# Mutating a nanobody against a VapC ribonuclease

A phenylalanine, the only aromatic residue at the binding site, stands at the end of a short helix in the target, a VapC toxin family PIN domain ribonuclease from Candidatus Goldiibacteriota bacterium HGW-Goldbacteria-1. The binder is a nanobody, numbered sequentially along its chain. Nothing here is measured in a laboratory: the structures are computed, and so is the effect of every mutation.

Target sequence: MEKVIIDTYAMTSLMFGEPNSAKIAAYIKEWQAKKTKLIMSSVNFGELYYIILRQKGIEAAEALRGIMASTSIEIEVIDIDTAIAAAGIKAHKKMSYADCFAAALAKIHKAPVLTGDKEFKEVEGEIKVIWV

Starting nanobody: QVQLVESGGGLVQAGGSLRLSCAASGYTGGFYTVGWFRQAPGKEREGVAAMLVEGLLTLYADSVKGRFTISRDKGKNTVYLQMDSLKPEDTATYYCAAYLDKGYGDYDNHWGQGTQVTVSS

This is the structural model for those sequences.
């Protein structure tokens, strides 16, 4: 089954209407039609949630959580093995810890990451990145 | 402050249809992102359908795919939820919630008061 990892950058761009939001929406629409599994780590979801909470308040953050719970994007709970994989990336790469969780899921699922976050250049030789 | 108002709920037999509306009072702009949610007694509120990026992307819960359709009326800033092939399990209070604008500006989250949908067997 085809899979794609969705990181915090992709979702914040979509939710805040950043310049690349239409491109991200088009990718997600295409993947929905193809029944591609879209996965976001619970750590990256937590990051998205606190950004919305800070910028738009609790009611907006709860609306986001409700939208994400109803969508084809699956929030993957992070277990200790995944956390260790992310730590291994963090120890050797110039990336935020949250980005390391998306990269760890990409390795585990053998799936690309959809992102425009330039930090992912640190892992481009190890995982596939779909740039936006 | 803008208020969202849901309408169109009611009592319907299983297999029937209803169309819910969500309209903003005191606001004439468009909706950037809007979602329909429902809450049955004793259960957590859950999302059922959403329209993101001013309509470029629609999303549905698995439980309603193929039966519910989210849409909007262009010139009126009204969002609809068409509910077909209704089942008793769809019985709930239905809410809309929206982000009226994009960007990192002031708080613009809004929830409606809810409209009751009851599906009898």
């Amino acid at each position: 089954m085809e899979k794609v990892i969705i990181d915090t950058y992709a979702m914040t761009s979509l939710m805040f209407g950043e310049p690349n939001s239409a491109k991200i929406a088009a990718y997600i629409k295409e993947w929905q039609a193809k029944k591609t599994k879209l996965i976001m780590s619970s750590v990256n979801f937590g990051e998205l949630y606190y950004i919305i909470l800070r910028q738009k308040g609790i009611e907006a953050a709860e609306a986001l959580r409700g939208i994400m719970a109803s969508t084809s994007i699956e929030i993957e709970v992070i277990d200790i093995d995944t956390a260790i994989a992310a730590a291994g990336i963090k120890a050797h790469k110039k990336m935020s810890y949250a980005d390391c969780f998306a990269a760890a899921l990409a390795k585990i699922h053998k799936a690309p990451v959809l992102t425009g976050d330039k930090e992912f250049k640190e892992v481009e030789g190890e995982i596939k990145v779909i740039w936006v | 402050q803008v208020q969202l108002v849901e309408s169109g709920g009611g009592l319907v037999q299983a297999g029937g249809s209803l169309r819910l509306s969500c309209a903003a009072s005191g606001y004439t702009g468009g909706f950037y992102t809007v979602g329909w949610f429902r809450q049955a007694p004793g259960k957590e509120r859950e999302g059922v359908a959403a329209m993101l990026v001013e309509g470029l992307l629609t999303l549905y819960a698995d439980s309603v795919k193929g039966r519910f359709t989210i849409s909007r009326d262009k010139g009126k800033n009204t969002v609809y939820l068409q509910m077909d092939s209704l089942k008793p399990e769809d019985t709930a209070t239905y809410y809309c919630a929206a982000y009226l604008d994009k960007g990192y500006g002031d708080y613009d989250n809004h929830w409606g008061q809810g409209t009751q949908v009851t599906v009898s067997s």

The phenylalanine is F16, and the starting nanobody approaches it with CDR3. CDR2 lies along the target helix bearing A25, I28 and K29, while the framework residues F37 and W111 cover another that runs from E59 to S70. Each trial is compared with the working design, the best sequence up to that point.

## Y99F/G103S

With Y99F/G103S in CDR3, the modelled interface is about as good as before. Binder Y99 lies against target M15 and K56 and hydrogen-bonds to the A60 backbone; phenylalanine, lacking the hydroxyl, meets F16 and I67 instead. Serine loses the backbone hydrogen bonds that G103 makes to F16 and K56. New contacts from binder Y32 and T33 may compensate. The pair is not retained.

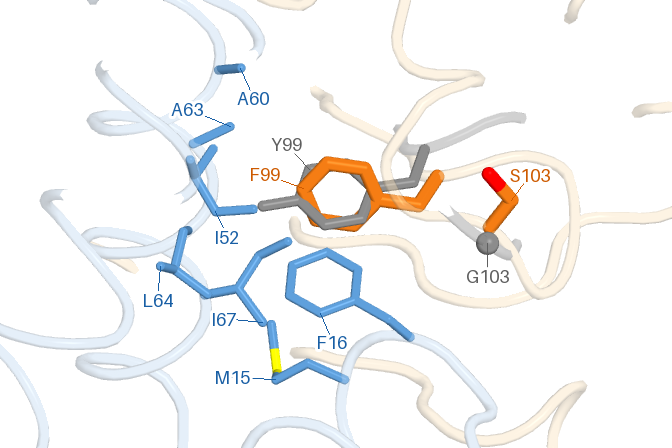
Y99F/G103S near target M15, F16, A60 and I67, with old side chains in gray, new ones in orange and target residues in blue. The close-ups each come from a single predicted structure, whose polar contacts are dashed; the discussion ignores those that don't recur across predictions.

## D101G/N109D

D101G/N109D brings a predicted loss and is set aside. CDR3 position 101 has no lasting target contact with either residue. Binder N109 rests on target A60, whereas aspartate only grazes A60 and E59. Repulsion from E59 is a plausible cause, although the glycine could also loosen the loop.

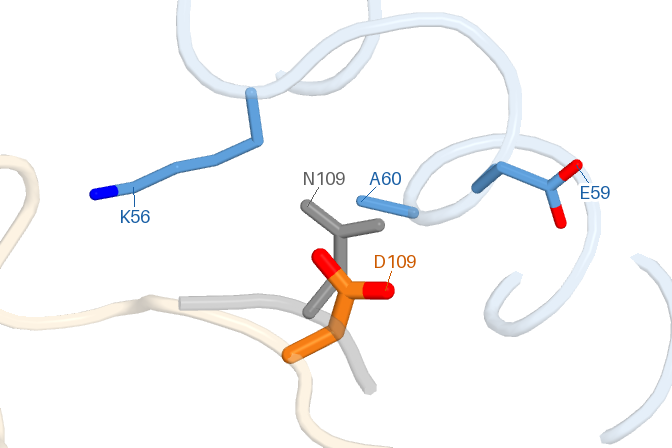
N109D beside target K56, E59 and A60.

## V53M/G105R

Under V53M/G105R, the modelled interface deteriorates sharply, and the nanobody can no longer be placed reliably. V53 in CDR2 only skims target L14, S21 and A25, and G105 in CDR3 has no regular partner. Methionine may crowd the site, or arginine may disturb a loop that needs glycine. Neither is kept.

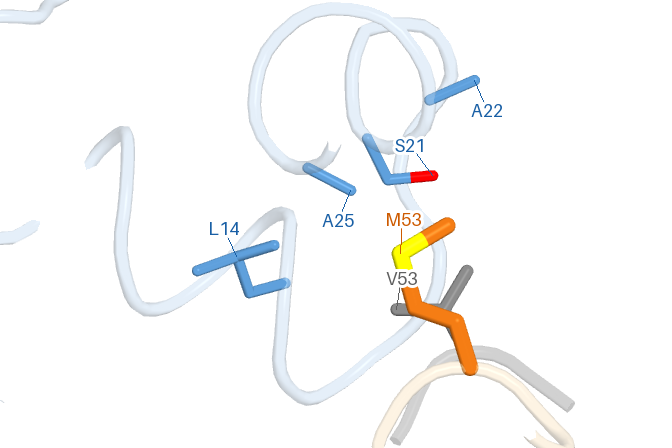
V53M with target L14, S21, A22 and A25.

## Y104V/D108Q

Y104V/D108Q leaves predicted binding essentially level, so the working design stands. In CDR3, Y104 contacts target F16 and Q55, but the smaller valine merely brushes K56. Position 108 stays out of steady contact. The ring at 104 therefore appears dispensable, at least in this pairing.

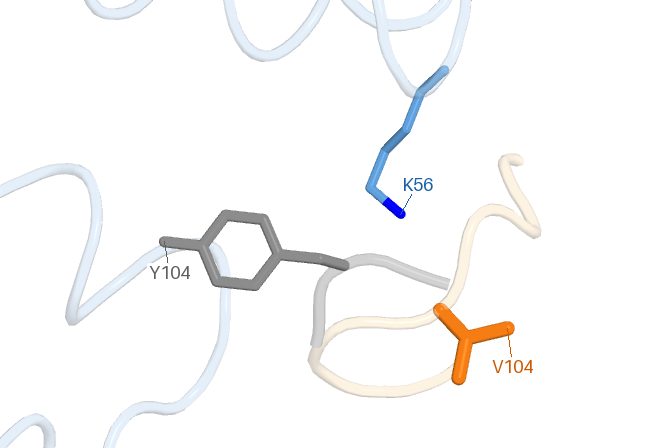
Y104V near target K56, with the old binder laid onto the new pose.

## L57T/Y104H

The L57T/Y104H variant is predicted to bind far worse and is discarded. No dependable pose remains. L57 in CDR2 normally lies across target A25, I28 and K29, a surface that a short, polar threonine would cover poorly. Since position 104 accepts valine, suspicion falls on the loss of leucine, though histidine is not cleared.

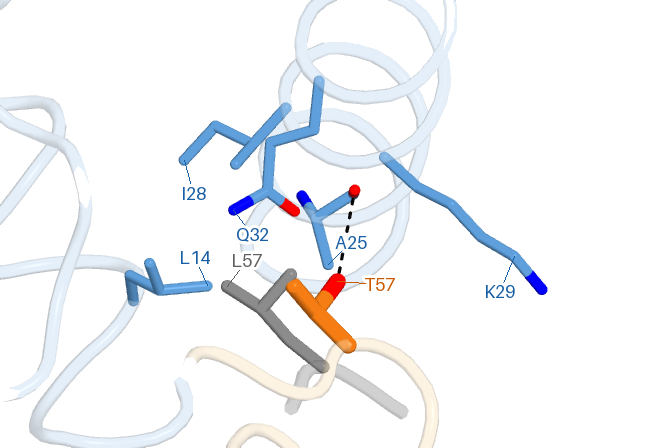
L57T facing target L14, A25, I28, K29 and Q32.

## L59R/D101N

For L59R/D101N, the predicted effect is strongly negative, and the pair is dropped. The complex becomes too uncertain to yield contacts. L59 in CDR2 sits against target T71, while D101 has no steady partner. A long, charged arginine may fit badly in the leucine's place, but the two mutations cannot be separated.

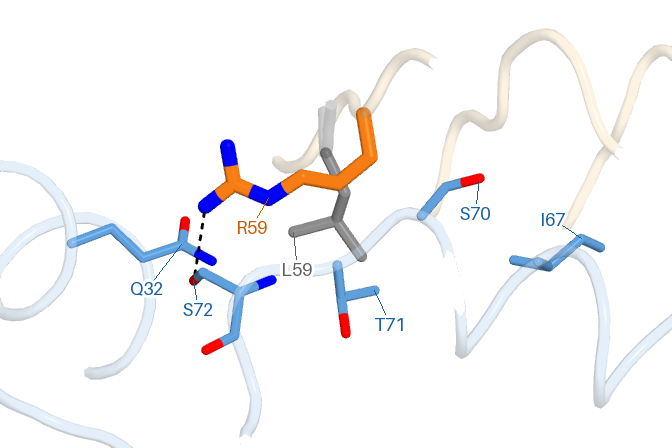
L59R among target Q32, I67, S70, T71 and S72.

## D101V

D101V gives a predicted gain and enters the working design. Neither aspartate nor valine holds a steady target contact here, so the benefit is probably indirect, perhaps through the shape of CDR3. Binder Y32 gains contact with target F16 and a hydrogen bond to S21, and T33 bonds to the M15 backbone. In exchange, Y32 gives up its bond to L14, G103 its bond to F16, and K102 its contact with G17.

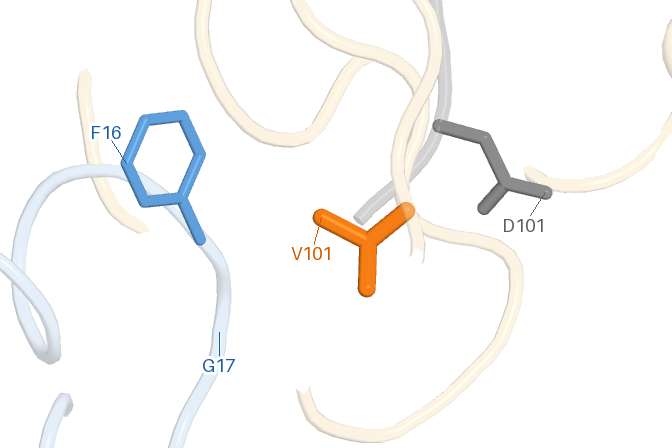
D101V near target F16 and G17.

## L57Q/Y104D

L57Q/Y104D produces a large predicted loss and is not adopted. The variant has no credible placement on the target. In the working design, binder L57 covers target L14, A25, I28 and K29, and Y104 touches E18. Glutamine would bring a polar amide onto a mostly nonpolar patch, and aspartate could repel E18. This echoes L57T/Y104H, again without isolating either position.

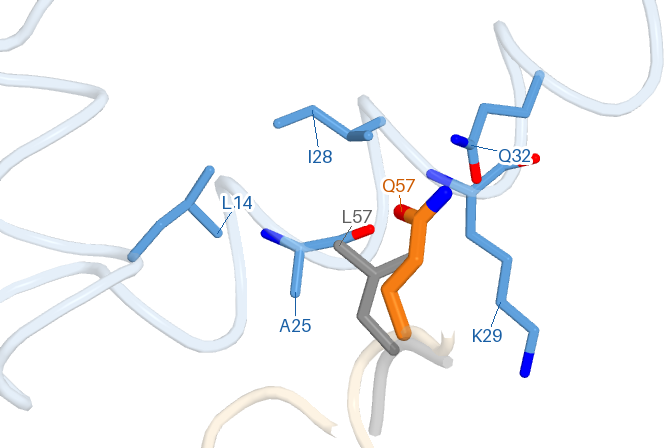
L57Q by target L14, A25, I28, K29 and Q32, with the variant laid onto the earlier design's pose.

## G35W/Y107I

With G35W/Y107I, the modelled interface deteriorates greatly, and the working design is unchanged. G35 in CDR1 scarcely reaches target I67, whereas tryptophan presses against both M15 and I67. In CDR3, isoleucine touches K56 and A60 but loses the F16 contact and the backbone hydrogen bond to K56 that Y107 provides. Binder T33 also loses its bond to M15. Crowding at 35, the missing ring at 107, or both could be responsible.

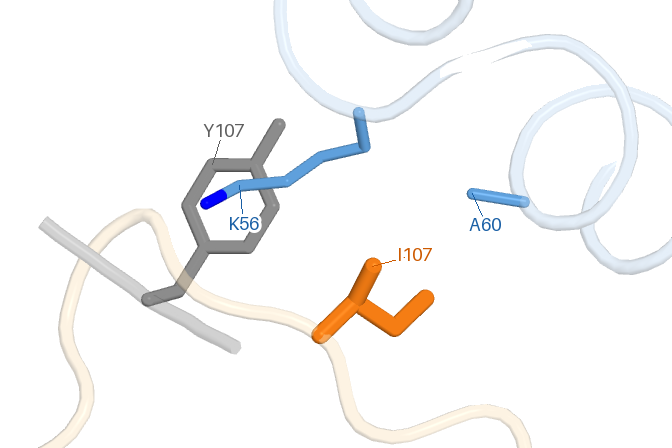
Y107I beside target K56 and A60, with the old binder laid onto the new pose.

## Y99W

Y99W has a roughly neutral predicted effect and is not carried forward. Binder Y99 now contacts target M15 and F16 and hydrogen-bonds to the backbone of A60 and L64. Tryptophan forfeits those bonds but lies against M15, A63 and I67. As with phenylalanine, nonpolar ring contact seems able to stand in for the hydroxyl.

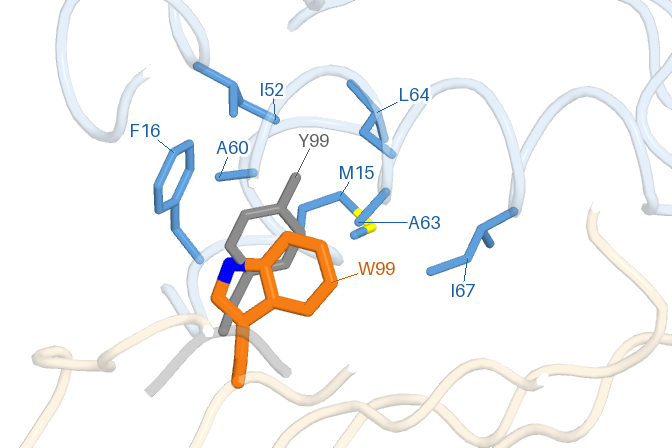
Y99W among target M15, F16, I52, A60, A63, L64 and I67.

## Y32M/N109M

Y32M/N109M yields no clear predicted gain or loss, and the working design stays. Y32 in CDR1 spans target M15, F16 and G17, with hydrogen bonds to G17 and S21; methionine keeps only the F16 contact. At 109, methionine extends the contact from A60 to E59 and A63, while binder K102 comes close to the similarly charged K56. These changes may cancel.

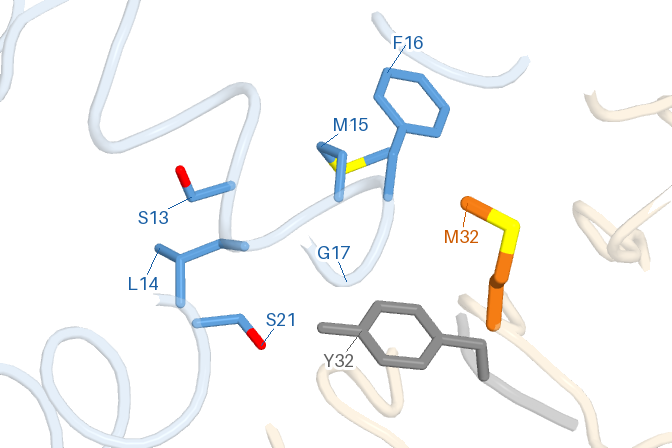
Y32M along target S13 to G17 and S21.

## T33I/Y99K

T33I/Y99K is predicted to bind much worse and is rejected. The model finds no trustworthy arrangement of the complex. Isoleucine cannot supply the hydroxyl with which T33, in CDR1, can bond to the target's M15 backbone, and lysine replaces the ring at 99 with a charge. Y99W loses the T33 bond without evident cost, which makes lysine the likelier cause.

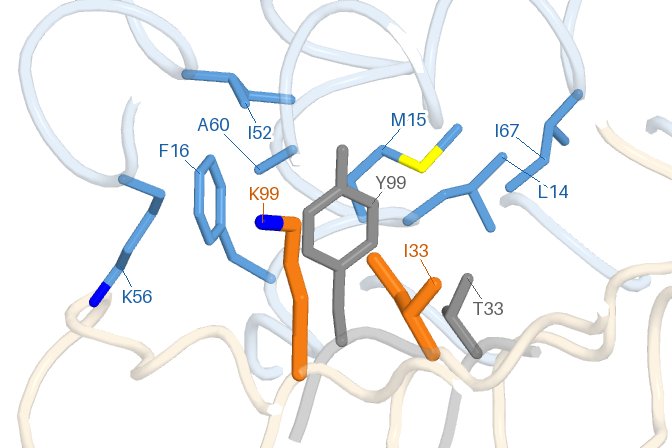
T33I/Y99K near target L14, M15, F16, K56 and I67.

## Y99E

For Y99E alone, the predicted effect is heavily negative, and tyrosine stays. Glutamate forms a salt bridge with target K56 but abandons M15, F16 and the hydrogen bonds to A60 and L64. Binder Y32 also slips off M15 and F16. The ion pair apparently cannot pay for leaving this hydrophobic surface uncovered.

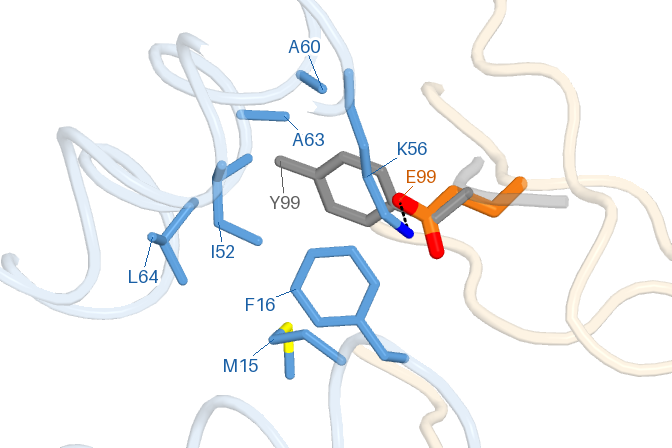
Y99E with target M15, F16, K56, A60 and L64.

## Y99R

Y99R causes a large predicted loss, so it too is left behind. Arginine touches target F16 and hydrogen-bonds to the M15 backbone, but lacks tyrosine's bonds to A60 and L64. With both signs of charge faring badly and aromatic replacements tolerated, position 99 appears to need an uncharged ring.

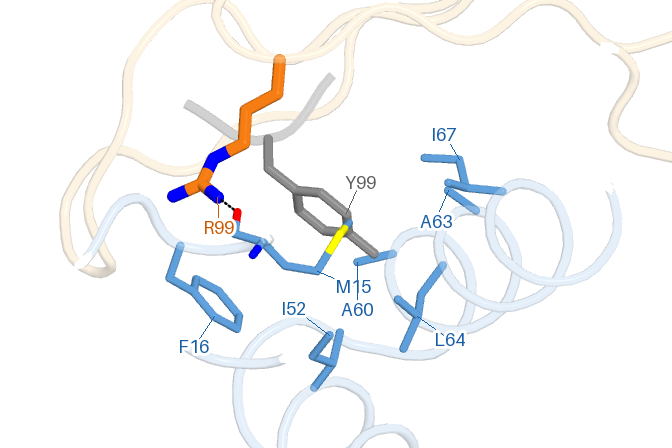
Y99R among target M15, F16, I52, A60, L64 and I67.

## E54L/T58A

With E54L/T58A in CDR2, the modelled interface improves, and both mutations join the working design. Position 54 has no steady target contact before or after, and A58 only grazes target Q32, where threonine had no regular partner. The contacts do not explain the gain.

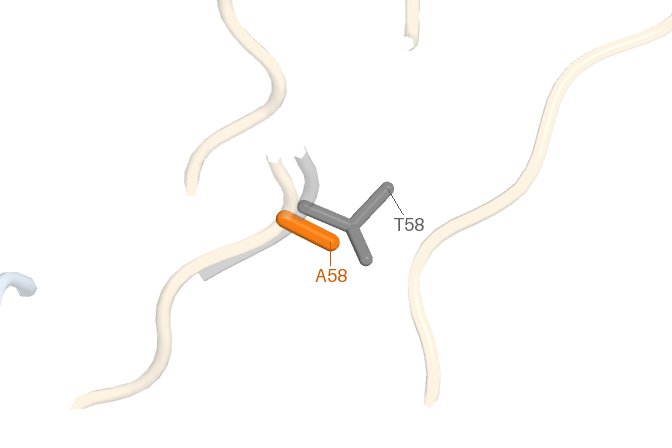
T58A, with no target residue close enough to be drawn.

## L52F/Y107F

The L52F/Y107F variant is predicted to bind better and becomes the working design. In CDR2, L52 only just reaches target L14, M15 and I67; the larger phenylalanine settles against all of them and T71, apparently filling spare room. F107 loses tyrosine's hydrogen bond to Q55 but keeps F16 and K56, including the backbone bond, and adds I52. Binder L57 also gains contact with L14 and A25. Both rings suit their hydrophobic surroundings, and neither can be credited alone.

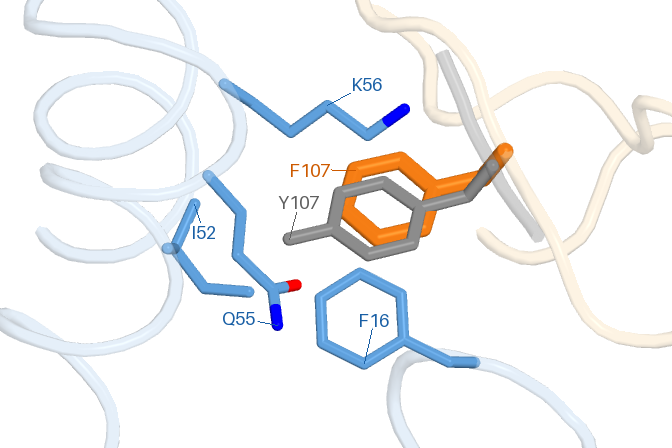
Y107F beside target F16, I52, Q55 and K56.

## A50S/L56D

A50S/L56D has a positive predicted effect, and both CDR2 mutations are retained. A50 makes only glancing contact with target I67 and S70, whereas serine hydrogen-bonds to S70. Position 56 trades leucine's contact with A22 for a hydrogen bond from its backbone to K29. Aspartate may also suit the nearby positive charge, though no salt bridge appears. Either mutation could account for the gain.

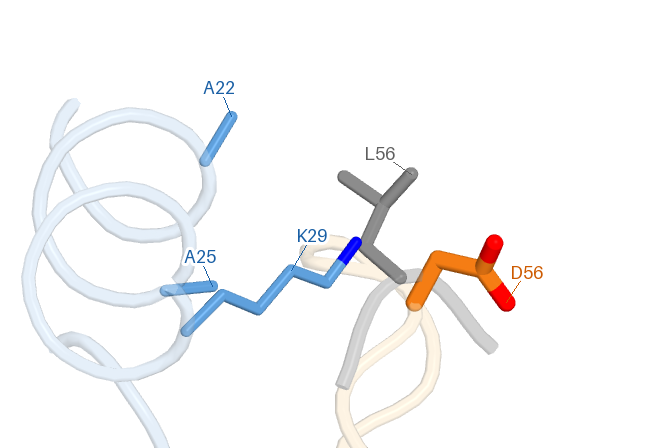
L56D near target A22, A25 and K29.

## The resulting design

The best design overall carries A50S/L52F/E54L/L56D/T58A/D101V/Y107F. Its interface is modelled with confidence, and it is predicted to bind far better than the starting nanobody.

Final nanobody: QVQLVESGGGLVQAGGSLRLSCAASGYTGGFYTVGWFRQAPGKEREGVASMFVLGDLALYADSVKGRFTISRDKGKNTVYLQMDSLKPEDTATYYCAAYLVKGYGDFDNHWGQGTQVTVSS

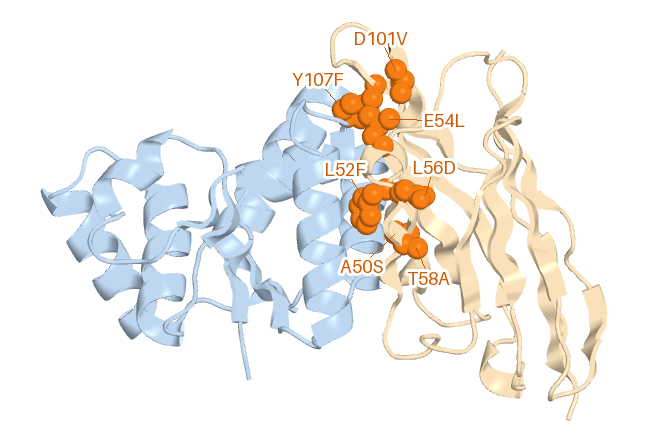
The whole final complex, with the target in pale blue, the binder in pale orange and side chains that differ from the start as orange spheres.

## What the target asks of a binder

The predictions favor aromatic side chains over the hydrophobic surface formed by target L14, M15, F16, I52, L64 and I67. The clearest case is binder position 99, where tyrosine or another ring serves. Phenylalanines at 52 and 107, supported as a pair, extend that cover, and framework F37, never varied, lies on A63, G66 and I67. Leucine appears suitable at 57, against target A25 and I28, and at 59, against T71, although both were changed only alongside other residues.

Around this core, the favored design makes polar contacts: binder S50 with target S70, T33 with the M15 backbone, the D56 backbone with K29, and D106 with K56 through a salt bridge. Valine is preferred to aspartate at 101 despite having no steady contact in the final complex.

Above all, the predictions argue against a charge at 99, even one that forms a salt bridge. More tentatively, since the evidence comes from paired mutations, they discourage polar residues at 57, arginine at 59, aspartate at 109 near target E59, extra bulk at 35, 53 or 105, and loss of the ring at 107.